# Fitting an antibody Fv to a Solitalea SRPBCC protein

The target, a ligand-binding SRPBCC domain-containing protein from Solitalea: MRIYITTKINQKPDRVFSLFNKELFLALVPPGLKVQLLRFDGCKTGDEVHLLIKFPFAEQKWFSKITAHSFSDSNYSFIDEGIELPFFIKQWKHIHTVKSGESDNCSEIIDDISFESGSIIIGWLVYPFLYFTFLYRRPIYKQFLDV

The starting Fv: VH: EVKLEESGGGLVQPGGSMKLSCAASGFHIFHYETDWVRQSPEKGLEWVAEIFLLFFFLAIHYAESVKGRFTVSRDDSKSSVYLQMNSLRAEDTGIYYCSGLYLQYWGQGTLVTVSA VL: QVVLTQSPGIMSASPGEKVTITCSASSSVKGFYWFQQKPGTSPKLWIYSKKNPVSGVPARFRGSGSGTSYSLTISRMEAEDAATYYCQQDMWFSSTFGGGTKLEIK

Folding the sequences together gives this model.
């Protein structure tokens, strides 16, 4: 299953990417969920991100690793892939891109997500929730990054 | 940078009341759990209460030792969390910490002394 | 409510000595953590999710255990490791700490 969301930002790509830090990722966590960010190394190959999702019945790991990155002045890209995932996700790949928009003073943030749930039924139940979780990022990106 | 600062501690008589404040910066307290944890020489660390947003509802949970006597509240416009302590007892004496993001960030603590 | 019992309450160790601190729970726990606290400072999260060290924690620290039995091991004691260590469990409606283990350097 795939989620593909683009956000337009009125700011240069290198400035936008300089703000891809722990504070931004904490802001990107949707309200109303108990999500604990325990490790955030950065956005370079080998870096890890550790989340714990707390449910009334269980605590679930969402640990991921940056498997590739490519940074240039006008195009920043990194890929995070799941190492340990909650019970409803079997495979997770998130390609993050920050690139020049229509001009050098504009950027596009692309969230390109591929995931598998292990069951078509579980995938259909989980997809709308994940889609809106990542759609929630748009206004937060604009708050933190826009001129 | 995440910062937490407690205030409002001091000396109080048994049966008295006191209100602690926790000022937070560097994160959105509306979106994240905030905890009160106290410490005494006799008991060490003791979790007191939590407040967090569950969907559209504020959820508040208390340790059994303080339930019915303590009340947690928050003011999102001031980025502050409060602990109202009533019917205070000698065993409530200790350093009270405000903690955020699931016990990852701690203030310096404020001393509460309950003594005749 | 889950009760965490730490053992020992106080111990001393010489530099280079292996140290083991135990924490047992009255029932099976879901989230399990270790904290370090030095005198005059606030507690610091040290180990999360039973065995994962926080960034900057020396490699000599190791968390282990499952169910109701957990331990924190220091493979070689160093003077800077002298502190009080707390275990902590986190469930949806409650959280509890162990009584603490004061670790002293000889």
């Amino acid at each position: 299953m795939r989620i593909y969301i683009t956000t337009k930002i009125n700011q240069k790509p290198d400035r936008v990417f300089s703000l891809f830090n722990k504070e931004l990722f904490l802001a990107l966590v949707p309200p109303g969920l108990k999500v604990q960010l325990l490790r955030f190394d950065g956005c370079k190959t080998g870096d890890e991100v550790h989340l714990l999702i707390k449910f009334p019945f269980a605590e679930q790991k969402w640990f991921s690793k940056i498997t590739a990155h490519s940074f240039s002045d006008s195009n920043y890209s990194f890929i995070d892939e799941g190492i340990e995932l909650p019970f409803f996700i079997k495979q997770w790949k998130h390609i993050h891109t920050v690139k020049s928009g229509e001009s050098d003073n504009c950027s596009e943030i692309i969230d390109d997500i591929s995931f598998e749930s292990g069951s078509i039924i579980i995938g259909w139940l989980v997809y709308p929730f994940l889609y809106f979780t990542f759609l929630y990022r748009r206004p937060i990106y604009k708050q933190f990054l826009d001129v | 940078e995440v910062k937490l600062e407690e205030s409002g501690g001091g000396l109080v008589q048994p049966g008295g009341s006191m209100k602690l404040s926790c000022a937070a910066s560097g994160f959105h307290i509306f979106h994240y759990e905030t905890d009160w944890v106290r410490q005494s020489p006799e008991k060490g660390l003791e979790w007191v209460a939590e407040i967090f947003l569950l969907f559209f509802f504020l959820a508040i949970h208390y340790a059994e030792s303080v339930k019915g006597r303590f009340t947690v509240s928050r003011d999102d416009s001031k980025s502050s969390v409060y602990l109202q302590m009533n019917s205070l007892r000698a065993e409530d004496t200790g350093i009270y910490y405000c903690s955020g993001l699931y016990l990852q960030y701690w203030g310096q603590g404020t001393l509460v002394t309950v003594s005749a | 409510q889950v009760v965490l019992t730490q053992s020992p309450g106080i111990m001393s160790a010489s530099p280079g000595e292996k140290v083991t601190i135990t924490c047992s729970a009255s029932s099976s726990v879901k989230g399990f953590y270790w904290f370090q606290q030095k005198p005059g400072t606030s507690p610091k999260l040290w180990i999360y999710s039973k065995k994962n060290p926080v960034s900057g924690v020396p490699a000599r620290f190791r968390g282990s255990g499952s169910g109701t039995s957990y331990s924190l091991t220091i493979s070689r004691m160093e003077a800077e490791d002298a502190a009080t260590y707390y275990c902590q469990q986190d469930m949806w409606f409650s959280s509890t700490f162990g009584g603490g283990t004061k670790l002293e350097i000889k």

The site combined a helix bearing K22 and L26, a loop from P31 to K34, and strands presenting Q36, L38, L52, K54 and E59, with F55, P56 and F57 at a turn. Target residues carry no prefix, while H: and L: mark the antibody's heavy and light chains, each numbered sequentially.

All structures and changes in binding came from computation, not measurement. Each variant was compared with the incumbent, the best design up to that point.

## Variant 1

H:L54P changed a residue that grazed G32, and L:S49L one that rested on L52. The pair was predicted to impair binding severely. The proline still grazed G32 and the leucine reached L38, L52 and K61, but L:Y33 lost L52 and K54, and H:Q104 lost L38. The larger side chain may have crowded its neighbors.

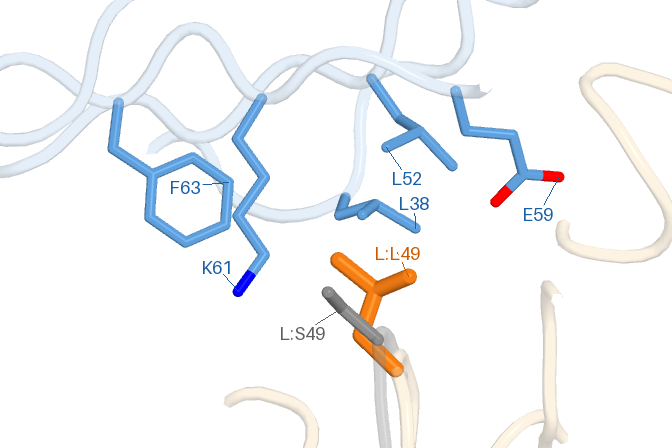
L:S49L near L38, L52 and K61, with the old side chain gray, the new one orange and target residues blue. Each close-up shows one of several predicted models, with close polar atoms joined by dashes; the discussion ignores those that don't recur across predictions.

## Variant 2

H:H31L, H:L101V and H:Y105Q replaced residues that touched P31, packed against L26 and hydrogen-bonded to K22, respectively. This variant ranked lower. H:L31 settled against A27, while the other new residues made no lasting contact, probably being too short to reach the helix.

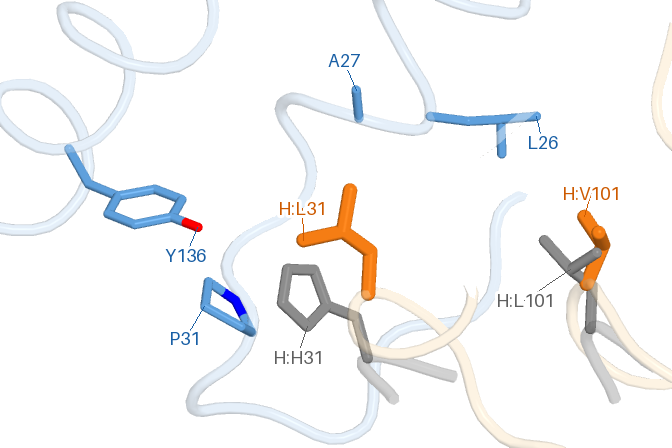
H:H31L and H:L101V with L26, A27 and P31.

## Variant 3

The swaps were H:Y32H, at a contact with L26; L:K30R, on the fringe of F57 and E59; and L:W92F, against K34, F55 and P56. Together they were predicted to boost binding, and the variant became the incumbent.

H:H32 kept the hydrogen bond to the L26 backbone and added V29, while L:R30 bonded to the backbone of P56 and F57. L:F92 retained the tryptophan's partners, added K54 and hydrogen-bonded to K34 through its own backbone. Smaller rings may have allowed closer seating, though no swap was tested alone.

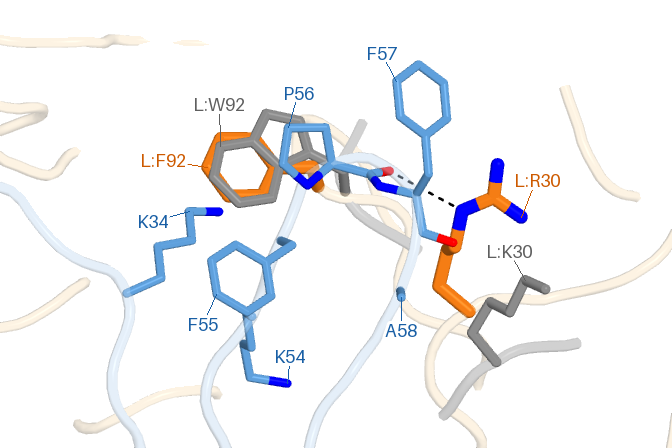
L:W92F and L:K30R beside K34, F55, P56 and F57.

## Variant 4

L:Y33N removed a tyrosine hydrogen-bonded to Q36, K54 and E59. It came with L:Y48N, at a framework contact with L38 and H50, and L:S49E, over L52. Predicted binding diminished sharply.

L:N33 only brushed Q36. L:N48 found Q36 and the L37 backbone but lost H50, and L:E49 paired with K54 while approaching the like-charged E59. The new polar contacts apparently could not replace the tyrosines' reach and surface.

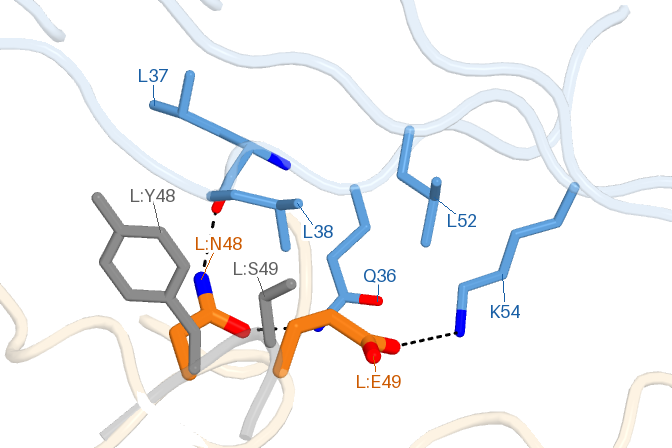
L:S49E and L:Y48N near Q36, L37 and K54, with the old binder laid onto the new pose.

## Variant 5

H:H31Q altered a histidine that met P31 and Y136, and H:E33Q neutralized a salt bridge to K34. The variant ranked higher and took over as incumbent.

H:Q31 kept both partners and added hydrogen bonds to the backbone of A27 and V29, a natural role for a flexible amide. H:Q33 still hydrogen-bonded to K34. Its charge may have been dispensable because H:E50 also paired with that lysine.

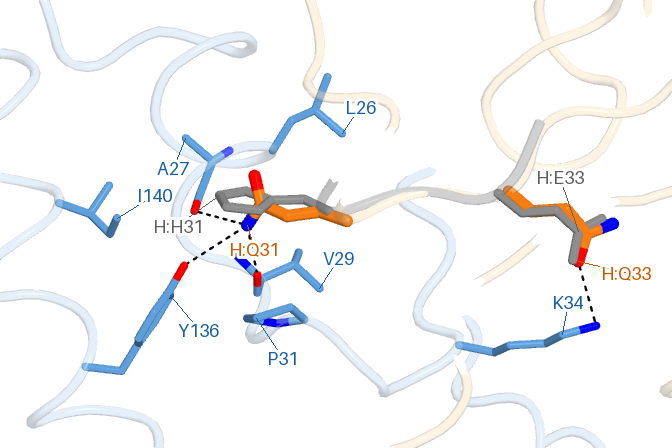
H:H31Q and H:E33Q with A27, V29, P31, K34 and Y136.

## Variant 6

H:F52L changed a ring lying on K34, L:Y33R the tyrosine spanning L52, K54 and E59, and L:N52D a neighbor of F63. The set was predicted to destabilize the complex greatly.

H:L52 still touched K34, and L:D52 gained a salt bridge to K61. L:R33 paired with E59 but lost L52 and brought positive charge near K54. Adjacent opposite charges probably suit a neutral hydroxyl, which can bond to both.

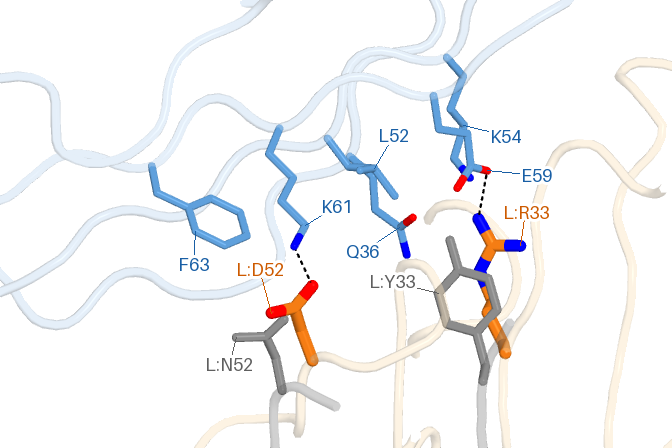
L:Y33R and L:N52D among L52, K54, E59 and K61.

## Variant 7

H:F52L, over K34, returned with H:Y102F, which lay along K34 to Q36 and K54, and L:Y48M, at L38 and H50. The variant ranked far lower.

H:L52 held K34, while H:F102 kept Q36 and K54 but lost K34 and V35. Methionine covered L38 without bonding to H50, and both L:Y33 and L:S49 came away from L52. Looser light-chain packing plausibly contributed.

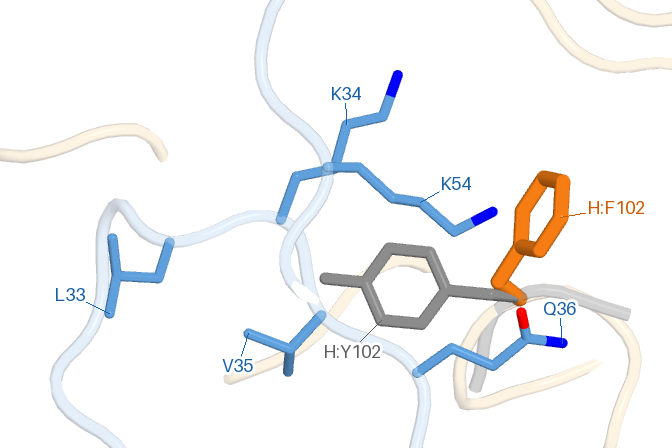
H:Y102F beside K34, V35, Q36 and K54.

## Variant 8

H:Q31W replaced the amide bonded to A27, V29 and Y136; L:D90N removed a salt bridge to K54; and L:F92W enlarged the ring by K34 and K54. A steep loss of binding was predicted.

H:W31 retained only P31, L:N90 scarcely reached the target, and L:W92 lost K54 and the backbone bond to K34. The bulky indoles likely fitted less closely than their predecessors.

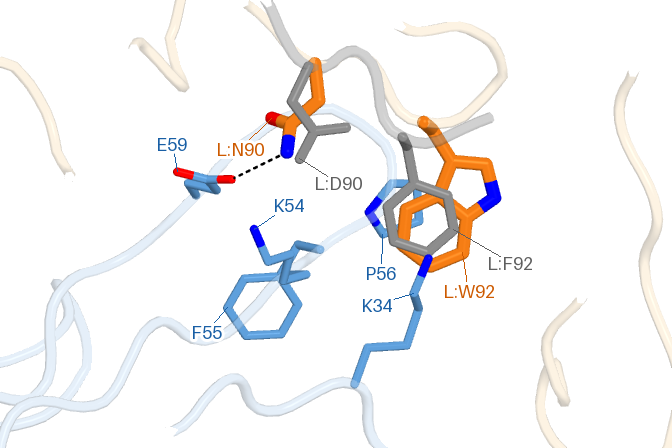
L:F92W and L:D90N near K34, K54 and E59.

## Variant 9

H:Q31N shortened the amide reaching A27, V29 and Y136, H:F52G stripped the ring from K34, and H:F55L changed a residue bonded backbone to backbone with G32. These swaps were predicted to diminish binding.

The G32 bond survived, as main-chain bonds often do. Asparagine held only V29, however, and glycine made no steady contact, suggesting that both positions needed more reach.

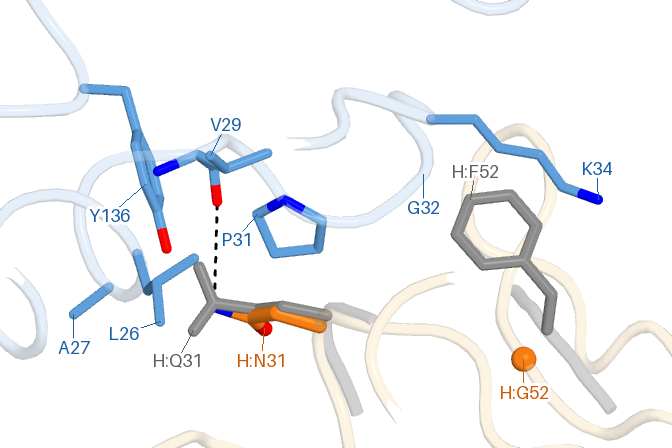
H:Q31N and H:F52G with A27, V29, G32 and K34.

## Variant 10

H:G26S, at the margin of E23 and L26, accompanied H:Y102F, along the Q36 strand, and L:F92L, against K34 and K54 to P56. The result ranked well below the incumbent.

The serine remained peripheral, and H:F102 kept every partner except V35. L:L92 touched P56 and F57 but neither lysine, while H:Q31 lost A27. Leucine may have lacked the flat face needed to lie along lysine's hydrocarbon stem.

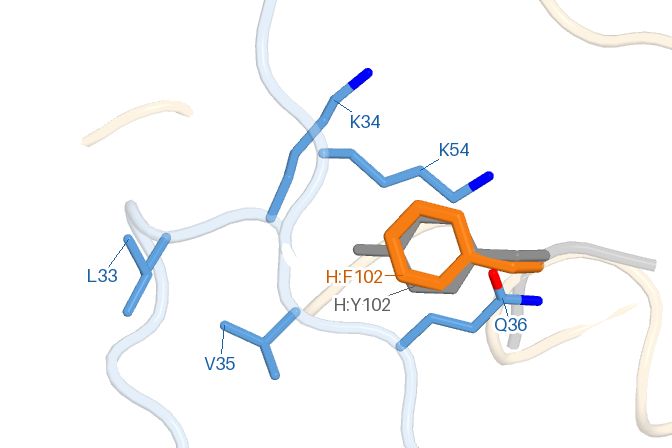
H:Y102F alongside K34, V35, Q36 and K54.

## Variant 11

H:Y102T and L:F92W changed rings that both contacted K34 and K54. The swaps were predicted to impair binding. Threonine retained only Q36, and tryptophan only F55 and P56. Both thus left the lysines, a likely cost, and L:R30 ended up near the like-charged K34.

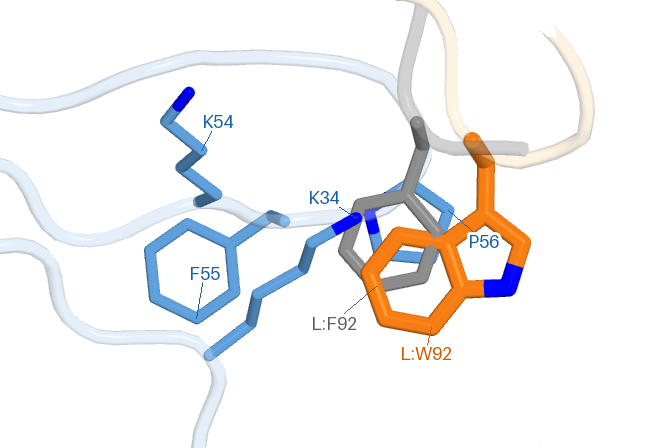
L:F92W with K34, K54, F55 and P56.

## Variant 12

L:S55H changed a residue on the outskirts of R39 and D41, and L:F92M the ring against K34 and K54 to P56. Marked destabilization of the complex was predicted.

The histidine only skimmed R39, and methionine kept just P56. The H:E50 salt bridge to K34 and the H:F55 bond to G32 also vanished, hinting that the phenyl ring had helped seat that loop.

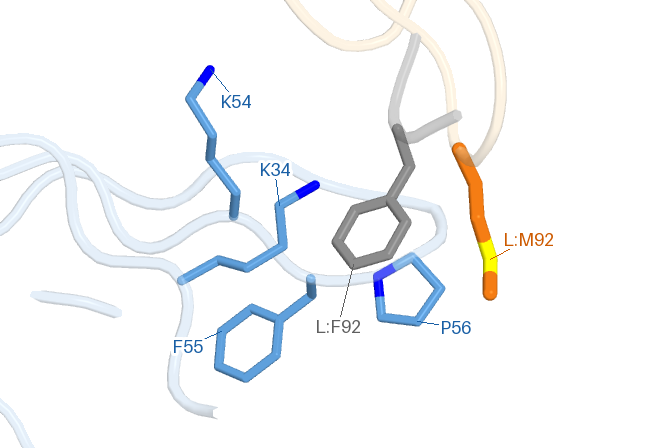
L:F92M near K34, K54, F55 and P56.

## Variant 13

H:L101I, L:Y48K and L:S49G altered the contacts with L26, with L38 and H50, and with L52, respectively. This variant ranked much lower. Its placement on the target was too uncertain for contacts to explain the result.

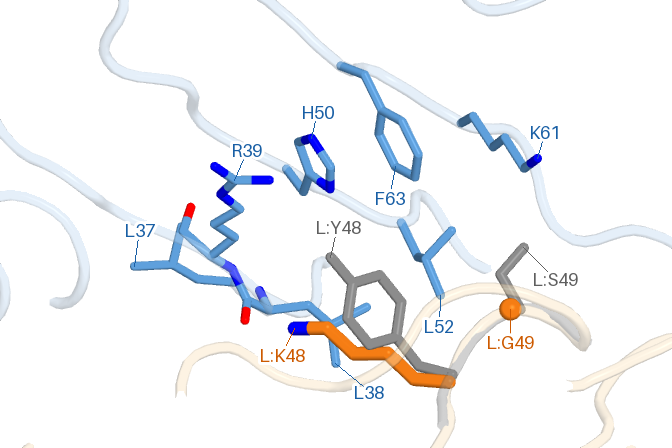
L:Y48K and L:S49G near L38, H50 and L52, with the variant laid onto the earlier design's pose.

## Variant 14

H:Y102F, along the Q36 strand, was joined by L:R30L, which removed a bond to the F57 backbone, and L:D90S, which removed an acid paired with K54 but close to E59. The combination was predicted to improve binding and became the incumbent.

H:F102 held K34, Q36 and K54, L:L30 packed against F57, and L:S90 hydrogen-bonded to E59. Exchanging repulsion for a hydrogen bond may have outweighed the lost salt bridge. Since H:Y102F had also appeared in lower-ranked variants, it was evidently tolerated but not necessarily helpful.

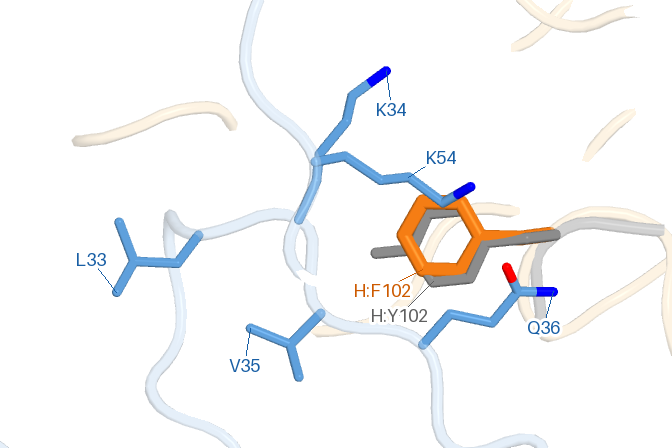
H:Y102F against K34, Q36 and K54.

## Variant 15

L:L30E replaced the leucine on F57, and L:G31E a glycine just within reach of E59. The pair was predicted to diminish binding drastically. L:E30 made only glancing contacts, while L:E31 pressed against L52 and E59. Lost hydrophobic packing and repulsion between acids were the likely causes.

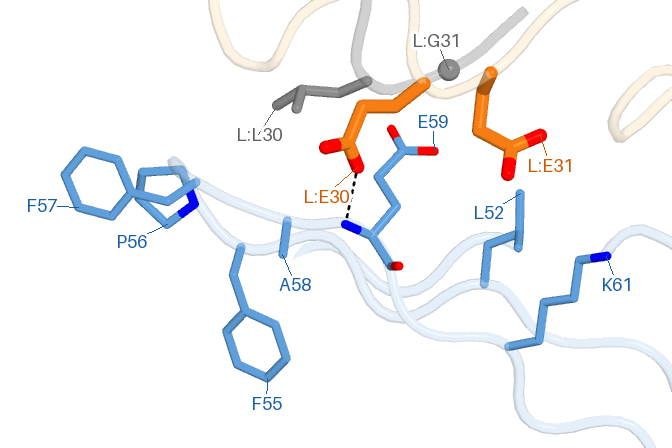
L:L30E and L:G31E near L52, F57 and E59.

## The resulting design

Variant 14 was the best overall, ranking far above the start with a confidently modelled interface. It carried H:H31Q, H:Y32H, H:E33Q, H:Y102F, L:K30L, L:D90S and L:W92F.

Its sequence: VH: EVKLEESGGGLVQPGGSMKLSCAASGFHIFQHQTDWVRQSPEKGLEWVAEIFLLFFFLAIHYAESVKGRFTVSRDDSKSSVYLQMNSLRAEDTGIYYCSGLFLQYWGQGTLVTVSA VL: QVVLTQSPGIMSASPGEKVTITCSASSSVLGFYWFQQKPGTSPKLWIYSKKNPVSGVPARFRGSGSGTSYSLTISRMEAEDAATYYCQQSMFFSSTFGGGTKLEIK

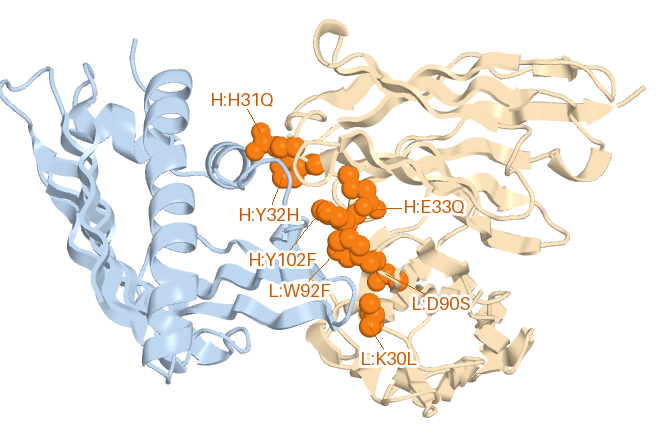
The final complex, with the target pale blue, the binder pale orange and side chains that differ from the start as orange spheres.

## What the target wants

Because swaps came in groups, individual preferences remain inferences. Along the helix and adjoining loop, the predictions favored glutamine at H:31 and histidine at H:32 to bond with exposed backbone, with H:L101 on L26 and H:Y105 reaching K22. Around K34 and K54 they favored aromatic rings at H:52, H:102 and L:92, the last preferably phenylalanine, with H:E50 and H:Q33 meeting the charged tip of K34.

Across the strands, the favored designs kept tyrosines at L:33 and L:48, which combine packing with hydrogen bonds, and a small serine at L:49. Leucine at L:30 suited F57, and serine at L:90 suited E59. The predictions disfavored replacing the central rings with non-aromatic side chains, shortening those that reached the helix, and adding charge beside K54 and E59, even where a new salt bridge formed.